# Mutations in a minibinder against a DUF2764 family protein

The target is a DUF2764 family protein from Planctomycetota.

Target sequence: MLRSFSRVRAAATVAVNESYVEFLQCEPLSLHQFAWEEANRHRWFEGERLGRDPGDAALKEWFRKHWLPFCRHRRLEHVEGLQRWDAFALEEFGQVYRLLEEGDLLLDRILDRMEYGYDNFEIINWALDWHLDMDRVIELLLMIDINRARLEPIAFE

Starting binder sequence: MTKEEFTAKVERVLSFARSVKDEKPELMKHLLQDVLYAIDMTGLLTAEEGIALFKKYGLTLEDAS

In silico complex, binder last:
């Protein structure tokens, strides 16, 4: 995963207070619209591979397999200050941005693991394996609040 | 992940949560909440099995609330 590189880029592109405030005030992107576009892109590629349009089955498969990972990735973008999404509260946008700017290594390691698909439980087990500061680990998990990404998908029919 | 692997991970977290109960009850609470969430999401353990594991380590569902 190349998430760490993206976090560095976002920190570097967040300009002085004026630009940050303007970014916070911009209209958020529609998470459901972007998911729909991704699902249709999947359907198109499957149609090319199969030589026929797979129809709604490909869309349903995309949502069954990829909806939760997609939402988790968007949640991380939101709390990191990389992209504002309509599914998450404005107050949560960039929640961990300053810590990333300061180069917090524990947070960076947690975000890398969440990008890979780790849940809070898996992060806790990893932290116990390495005898990390559990107070700090739980504090960071609460700031990220990854379970906010458990959203209702688009209804079919 | 197998049920046995998951159970071992649950037991490790419960053991640690119990060890901090007196000094850091809020940390214990959050650890237990994440264990309960993991049990629910994986479906690898029944509610009864989860309660039994809590009891094995001297914990109750009330400790997570």
């Amino acid at each position: 995963m190349l998430r760490s590189f993206s976090r560095v880029r976002a920190a570097a592109t967040v300009a002085v207070n004026e630009s940050y405030v303007e970014f916070l005030q911009c209209e958020p992107l529609s998470l459901h619209q972007f998911a729909w576009e991704e699902a249709n892109r999947h359907r198109w590629f499957e149609g090319e591979r199969l030589g026929r349009d797979p129809g709604d089955a490909a869309l349903k498969e995309w949502f069954r397999k990829h909806w939760l990972p997609f939402c988790r990735h968007r949640r991380l973008e939101h709390v990191e200050g990389l992209q504002r999404w309509d599914a998450f509260a404005l107050e949560e946008f960039g929640q961990v941005y300053r810590l990333l700017e300061e180069g917090d290594l524990l947070l960076d390691r947690i975000l890398d693991r969440m990008e890979y698909g780790y849940d809070n439980f898996e992060i806790i087990n990893w932290a116990l394996d390495w005898h990390l500061d559990m107070d700090r680990v739980i504090e960071l998990l609460l700031m990220i609040d990854i379970n906010r990404a458990r959203l209702e998908p688009i209804a079919f029919e | 992940m197998t049920k046995e692997e998951f159970t071992a991970k649950v037991e490790r977290v419960l053991s640690f949560a119990r060890s901090v109960k007196d000094e850091k009850p809020e940390l214990m609470k959050h650890l237990l909440q994440d264990v309960l969430y993991a049990i629910d999401m994986t479906g690898l353990l029944t509610a009864e099995e989860g309660i039994a594991l809590f009891k094995k380590y001297g914990l109750t569902l009330e400790d997570a609330s």

Structures and outcomes alike are computed, with each verdict resting on a score for the predicted interface rather than a measurement.

## Design 1: K24->L + V35->I

The binder mutations K24->L + V35->I are predicted to strengthen binding, and both enter the parent sequence, the best so far against which each design is compared. In the binder's loop, K24 only grazes target D135, whereas L24 packs against target L142. On helix 2, I35 keeps valine's contact with target F121. Either mutation could bury more nonpolar surface, and their effects are not separated.

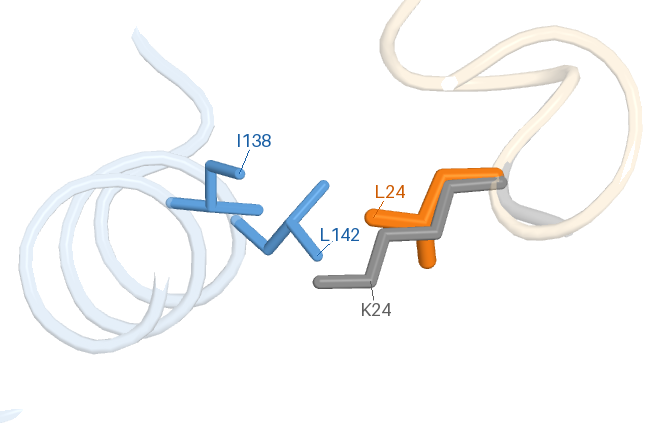
K24->L near target I138 and L142, with the old binder laid onto the new pose, the old side chain gray, the new one orange and target residues blue. Throughout, dashed lines are the polar contacts of just the one model drawn; some don't hold up in repeat predictions, and the text doesn't count them.

## Design 2: R12->M + F16->V

With R12->M + F16->V, predicted binding is reduced, so the parent sequence stays. On helix 1, R12 hydrogen-bonds to target N125, forms a salt bridge with D129 and lies against L128; methionine keeps only the L128 contact. F16 spans target I124 and I138, but valine reaches only I124. Lost polar bonds and reduced packing may both contribute.

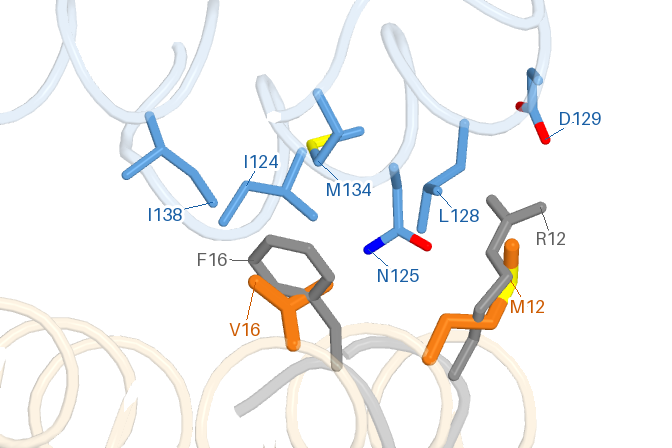
R12->M + F16->V beside target I124, N125, L128, D129, M134 and I138.

## Design 3: K9->E + Q33->R

K9->E + Q33->R is predicted to weaken binding greatly and is discarded. On helix 1, E9 rests against target N125 as lysine does. On helix 2, Q33 brushes target N147 and R150, while R33 finds no lasting partner, and binder H30 loses its backbone hydrogen bond to N147. Repulsion is plausible, between E9 and target D129 or between R33 and target R150.

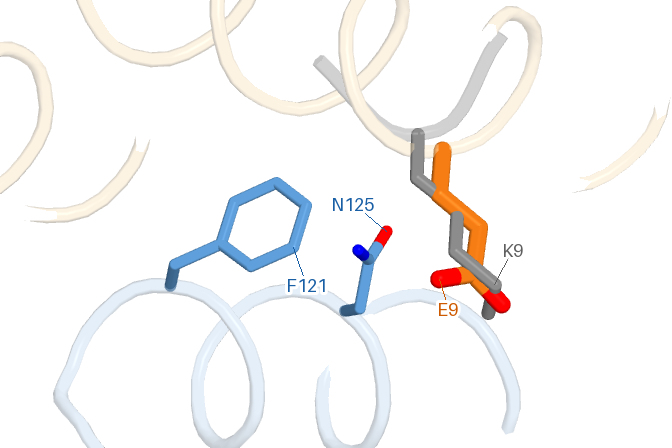
K9->E beside target F121 and N125.

## Design 4: R12->V + A38->M

R12->V + A38->M is far inferior by the score and is not kept. Valine cannot make arginine's polar bonds to target N125 and D129, and it hardly reaches L128. On helix 2, M38 extends alanine's contact with target F121 to E122, while binder F6 loses F121. The cost may come from the missing bonds, crowding around F121, or both.

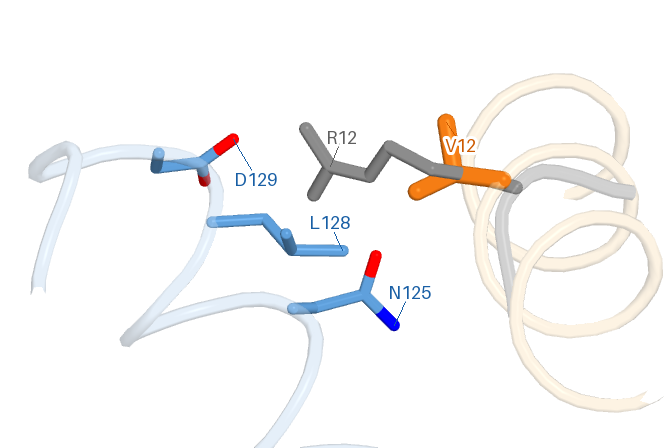
R12->V with target N125, L128 and D129.

## Design 5: K9->H + F16->Y

K9->H + F16->Y is predicted to destabilize the complex markedly, and neither mutation is retained. H9 preserves lysine's contact with target N125. Y16 keeps target I138 but loses I124, suggesting that its hydroxyl suits this nonpolar patch poorly. Helix 2 contacts also change, with binder H30 losing its bond to target N147 and binder L31 leaving target N120.

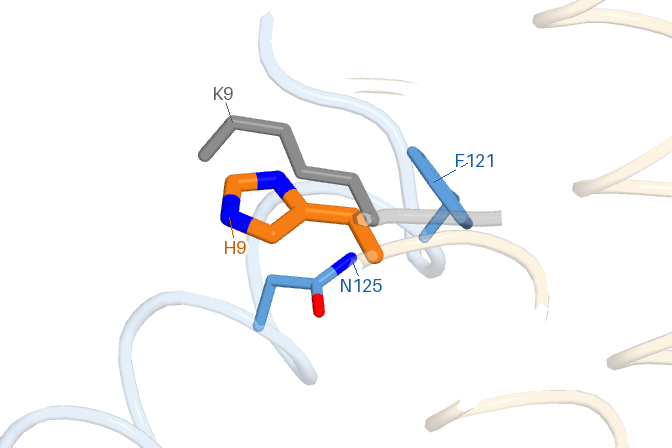
K9->H next to target F121 and N125.

## Design 6: D34->K + A38->Y

Predicted binding is sharply reduced by D34->K + A38->Y, which is dropped. In the parent sequence, D34 on helix 2 hydrogen-bonds to target N120 and N147 and pairs with R150, despite lying near the acidic D119. Lysine would reverse that charge, and tyrosine could crowd target F121 where alanine fits. Both explanations are tentative because the mutant has no reliable pose.

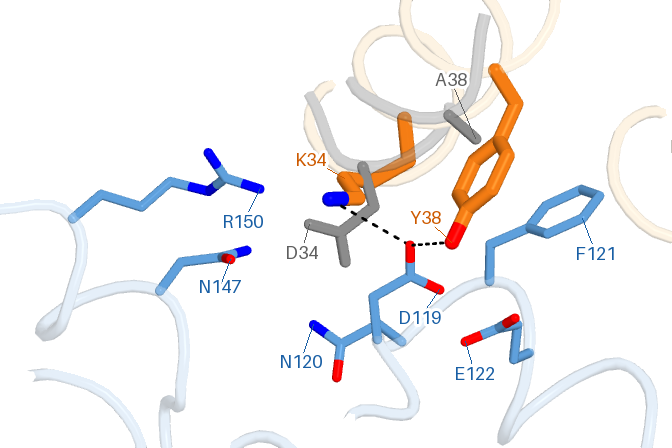
D34->K + A38->Y with target D119, N120, F121, E122, N147 and R150.

## Design 7: R12->N + F16->I

R12->N + F16->I leaves predicted binding essentially unchanged, and the parent sequence stands. N12 gives up the salt bridge to target D129 but still hydrogen-bonds to N125 and touches L128. I16 holds target I124 without I138. Neither the salt bridge nor the aromatic ring appears essential in this pairing. The N125 bond, absent with M12 and V12, may matter more.

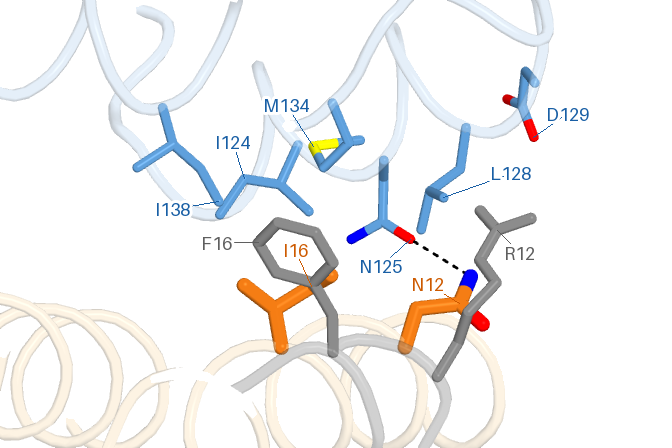
R12->N + F16->I beside target I124, N125, L128, D129, M134 and I138.

## Design 8: V10->I + F16->Y

V10->I + F16->Y is inferior by the score and is set aside. On helix 1, I10 contacts target F121 just as valine does. Y16 leaves target I124 and I138 and only skims M134 and D135. Both designs carrying Y16 lose its I124 contact and fare worse, which suggests a preference for a nonpolar side chain, although neither isolates the mutation.

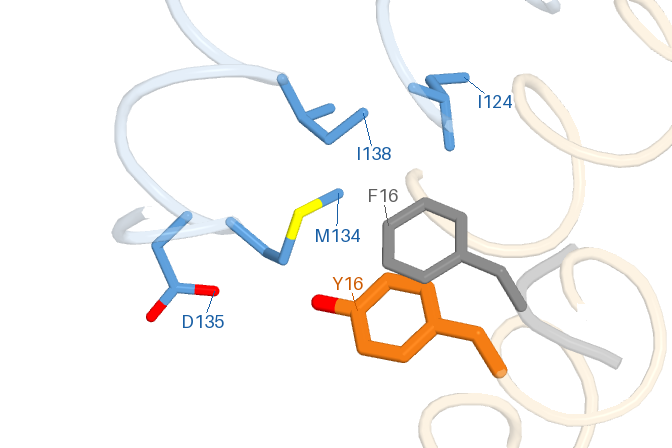
F16->Y with target I124, M134, D135 and I138.

## Design 9: Y37->E + A38->S

Y37->E + A38->S is predicted to stabilize the complex, and both mutations join the parent sequence. On helix 2, E37 trades tyrosine's packing against target L68 for a salt bridge with R150, though it sits near the like-charged D119. S38 stays small and keeps alanine's contact with target F121. The new ion pair may help offset the hydrogen bonds that binder H30 and D34 lose with target N147.

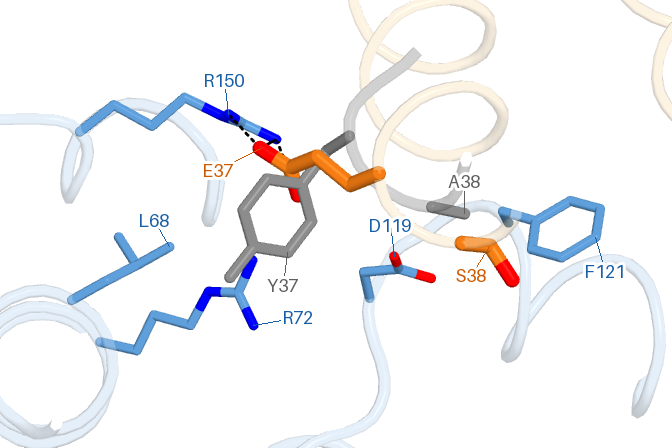
Y37->E + A38->S among target L68, R72, D119, F121 and R150.

## Design 10: K9->H + V13->I + H30->Y + S38->V

For K9->H + V13->I + H30->Y + S38->V, predicted binding is greatly reduced, and the set is rejected. In the parent sequence, K9 now forms a salt bridge with target D129, V13 and S38 touch target F121, and H30 meets target N147. The mutant cannot be placed with confidence, so its contacts are unknown. Lost charge or added bulk could be responsible.

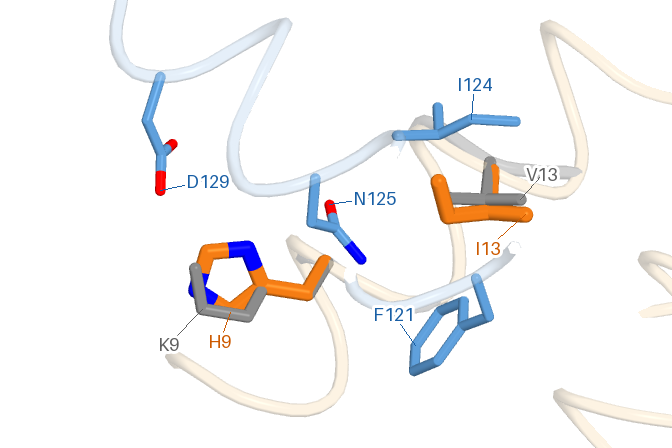
K9->H + V13->I, laid onto the earlier design's pose, with target F121, I124, N125 and D129.

## Design 11: K9->S + I35->Y

K9->S + I35->Y is predicted to weaken binding substantially and is not carried forward. The short S9 loses the salt bridge to target D129 and only grazes F121 and N125. Y35 still meets target F121, but binder F6 loses that ring and binder L24 loses target L142. The larger tyrosine may disturb neighboring packing, adding to any cost of the missing charge.

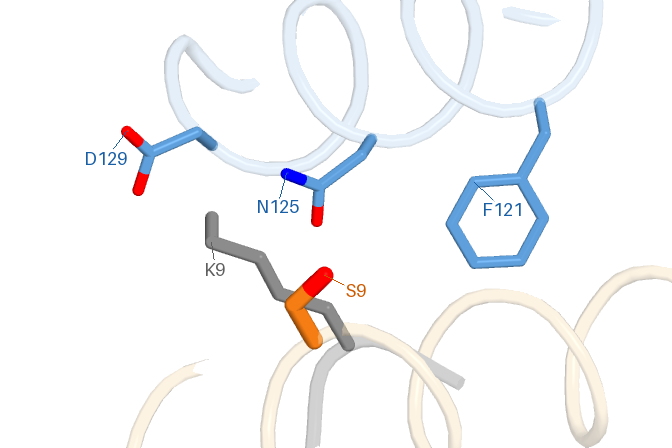
K9->S near target F121, N125 and D129.

## Design 12: T7->I + L24->R + E37->Y + M41->Q

T7->I + L24->R + E37->Y + M41->Q is superior by the score and becomes the parent sequence. R24 keeps leucine's contact with target L142 and adds I138, plausibly through its long aliphatic stem. Y37 returns to target L68, giving up both the R150 salt bridge and the like-charge approach to D119. Binder positions 7 and 41 have no persistent target contact before or after.

Elsewhere, binder V13 gains target I124, binder F16 gains target M134, and the H30 backbone bonds to target N147 again. Broader packing may explain the gain, but no single mutation can be credited.

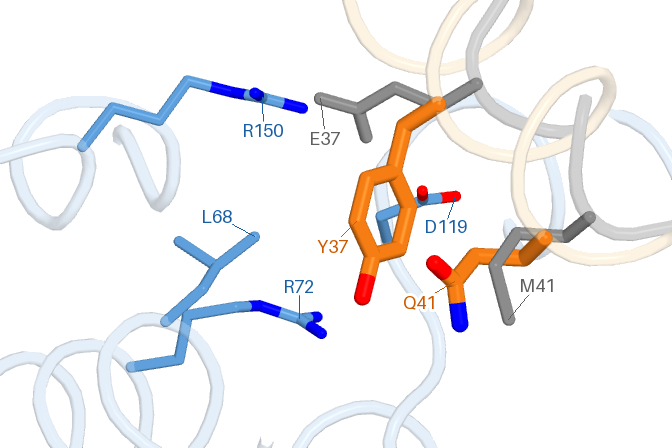
E37->Y + M41->Q with target L68, R72, D119 and R150.

## Design 13: L31->W + D34->M

L31->W + D34->M is predicted to destabilize the complex severely, leaving the parent sequence in place. On helix 2, L31 sits against target N120 and I124, whereas W31 meets M134 and I138 in a shifted pose. M34 packs against target N120, I124, I138 and L141 but lacks aspartate's hydrogen bonds and its salt bridge to R150. The new nonpolar contacts apparently cannot replace the original fit.

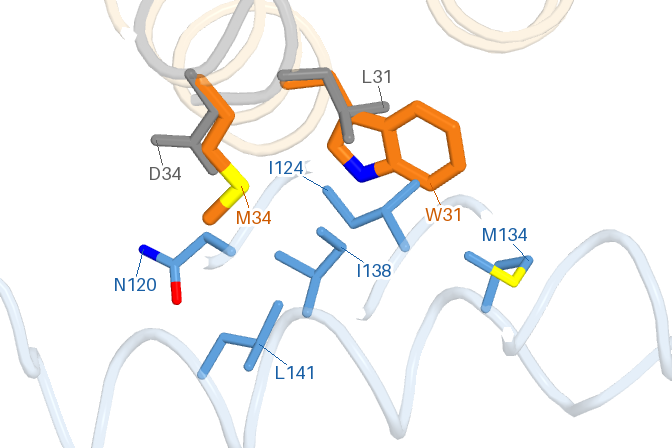
L31->W + D34->M, with the old binder laid onto the new pose, near target N120, I124, M134, I138 and L141.

## Design 14: L31->A + S38->I

Predicted binding falls steeply with L31->A + S38->I, and both are discarded. Alanine loses leucine's hold on target N120 and I124, probably leaving a gap. I38 still touches target F121 but needs more room than serine. Binder R24 also separates from target L142, and binder H30 from target N147, so the disruption extends beyond the mutated sites.

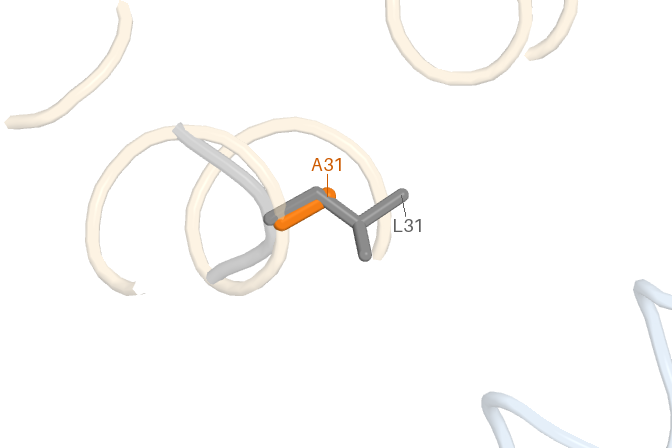
L31->A, with the old binder laid onto the new pose and no target residue close enough to be drawn.

## Design 15: V10->I + I35->V

By the score, V10->I + I35->V is far inferior, and it is not adopted. Both positions contact target F121 before and after. Binder V13 loses target I124, and binder Q33 loses a hydrogen bond to target N147. These modest changes do not readily explain so large a drop, though packing around F121 may be sensitive to exact shape.

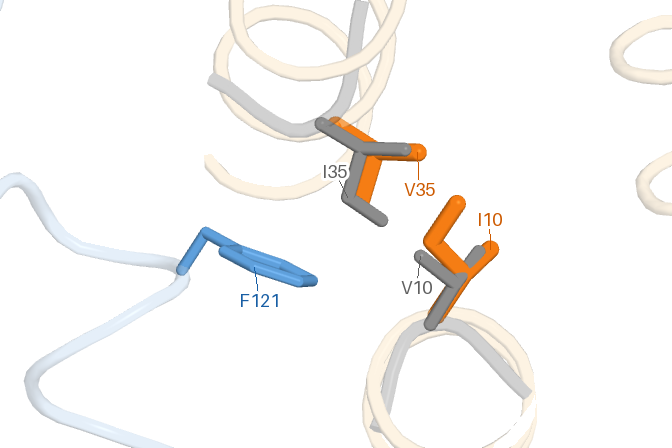
V10->I + I35->V around target F121.

## Design 16: V13->A + L31->Y

V13->A + L31->Y is predicted to weaken binding considerably and is dropped. A13 keeps target F121 but no longer reaches I124. Y31 retains leucine's partners, target N120 and I124, and adds F121. Binder H30 loses its packing against target N147, and Q33 its hydrogen bond there. A larger side chain at position 31 does not seem to make up for a smaller one at 13.

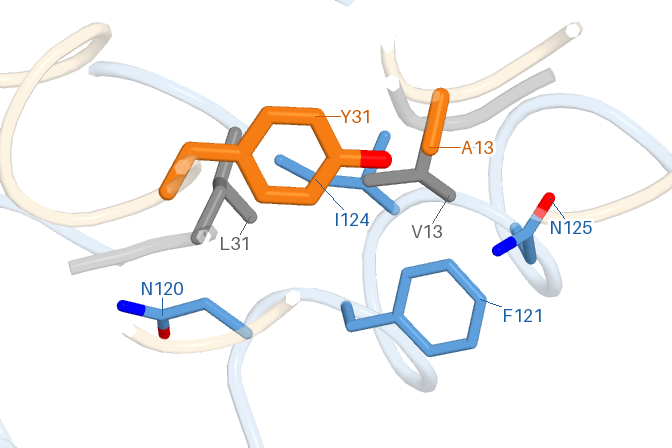
V13->A + L31->Y beside target N120, F121, I124 and N125.

## Design 17: R24->F + L27->M + L31->K + Y37->R

With R24->F + L27->M + L31->K + Y37->R, predicted binding is heavily reduced, and none is kept. In the parent sequence, R24, L27 and L31 together cover target I124, I138 and L142, while Y37 meets target L68. No dependable pose emerges for the mutant. K31 might bury a charge, and R37 might repel target R150.

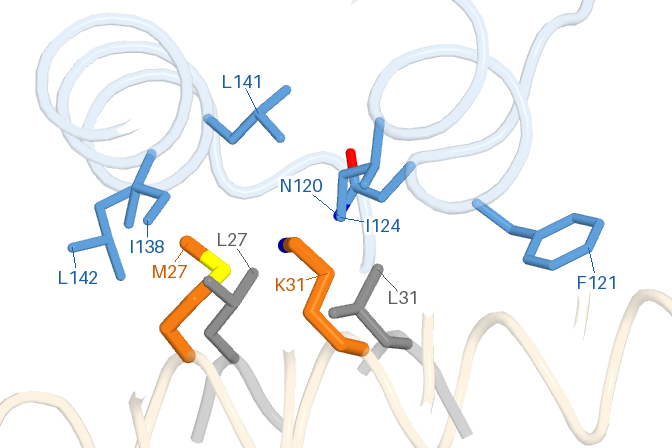
L27->M + L31->K with target N120, F121, I124, I138, L141 and L142.

## Final sequence: T7->I + K24->R + V35->I + A38->S + M41->Q

Design 12 is the best overall. It is far superior to the starting binder by the score, and its interface is predicted with confidence.

Final binder sequence: MTKEEFIAKVERVLSFARSVKDERPELMKHLLQDILYSIDQTGLLTAEEGIALFKKYGLTLEDAS

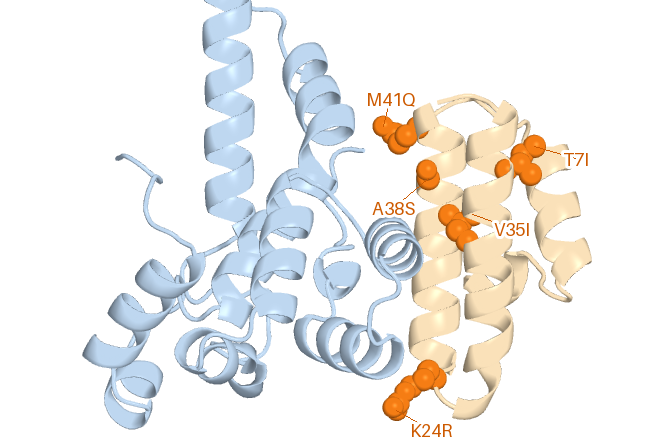
The whole final complex, with the target pale blue, the binder pale orange and side chains that differ from the start as orange spheres.

## What the predictions favor

Because every design combines mutations, preferences at single positions are inferences. The predictions favor a close fit around target F121, made by binder F6, V10, V13 and I35 with a small serine or alanine at 38. They also favor nonpolar cover for target I124, M134, I138 and L142, supplied by leucines at 27 and 31, phenylalanine or perhaps isoleucine at 16, and arginine or leucine at 24.

Among polar contacts, the favored binder has aspartate at 34 facing target N120, N147 and R150, lysine at 9 near target D129, and arginine or asparagine at 12 to hydrogen-bond with target N125. Binder H30 and Q33 add bonds to target N147. Position 37 accepts tyrosine against target L68 or glutamate paired with target R150.

Predicted binding is poorer in designs that add bulk around target F121, shrink binder V13 or I35, put tyrosine at 16, remove the hydrogen bond from 12, or replace K9 or D34. The same holds for making L31 smaller, aromatic or charged.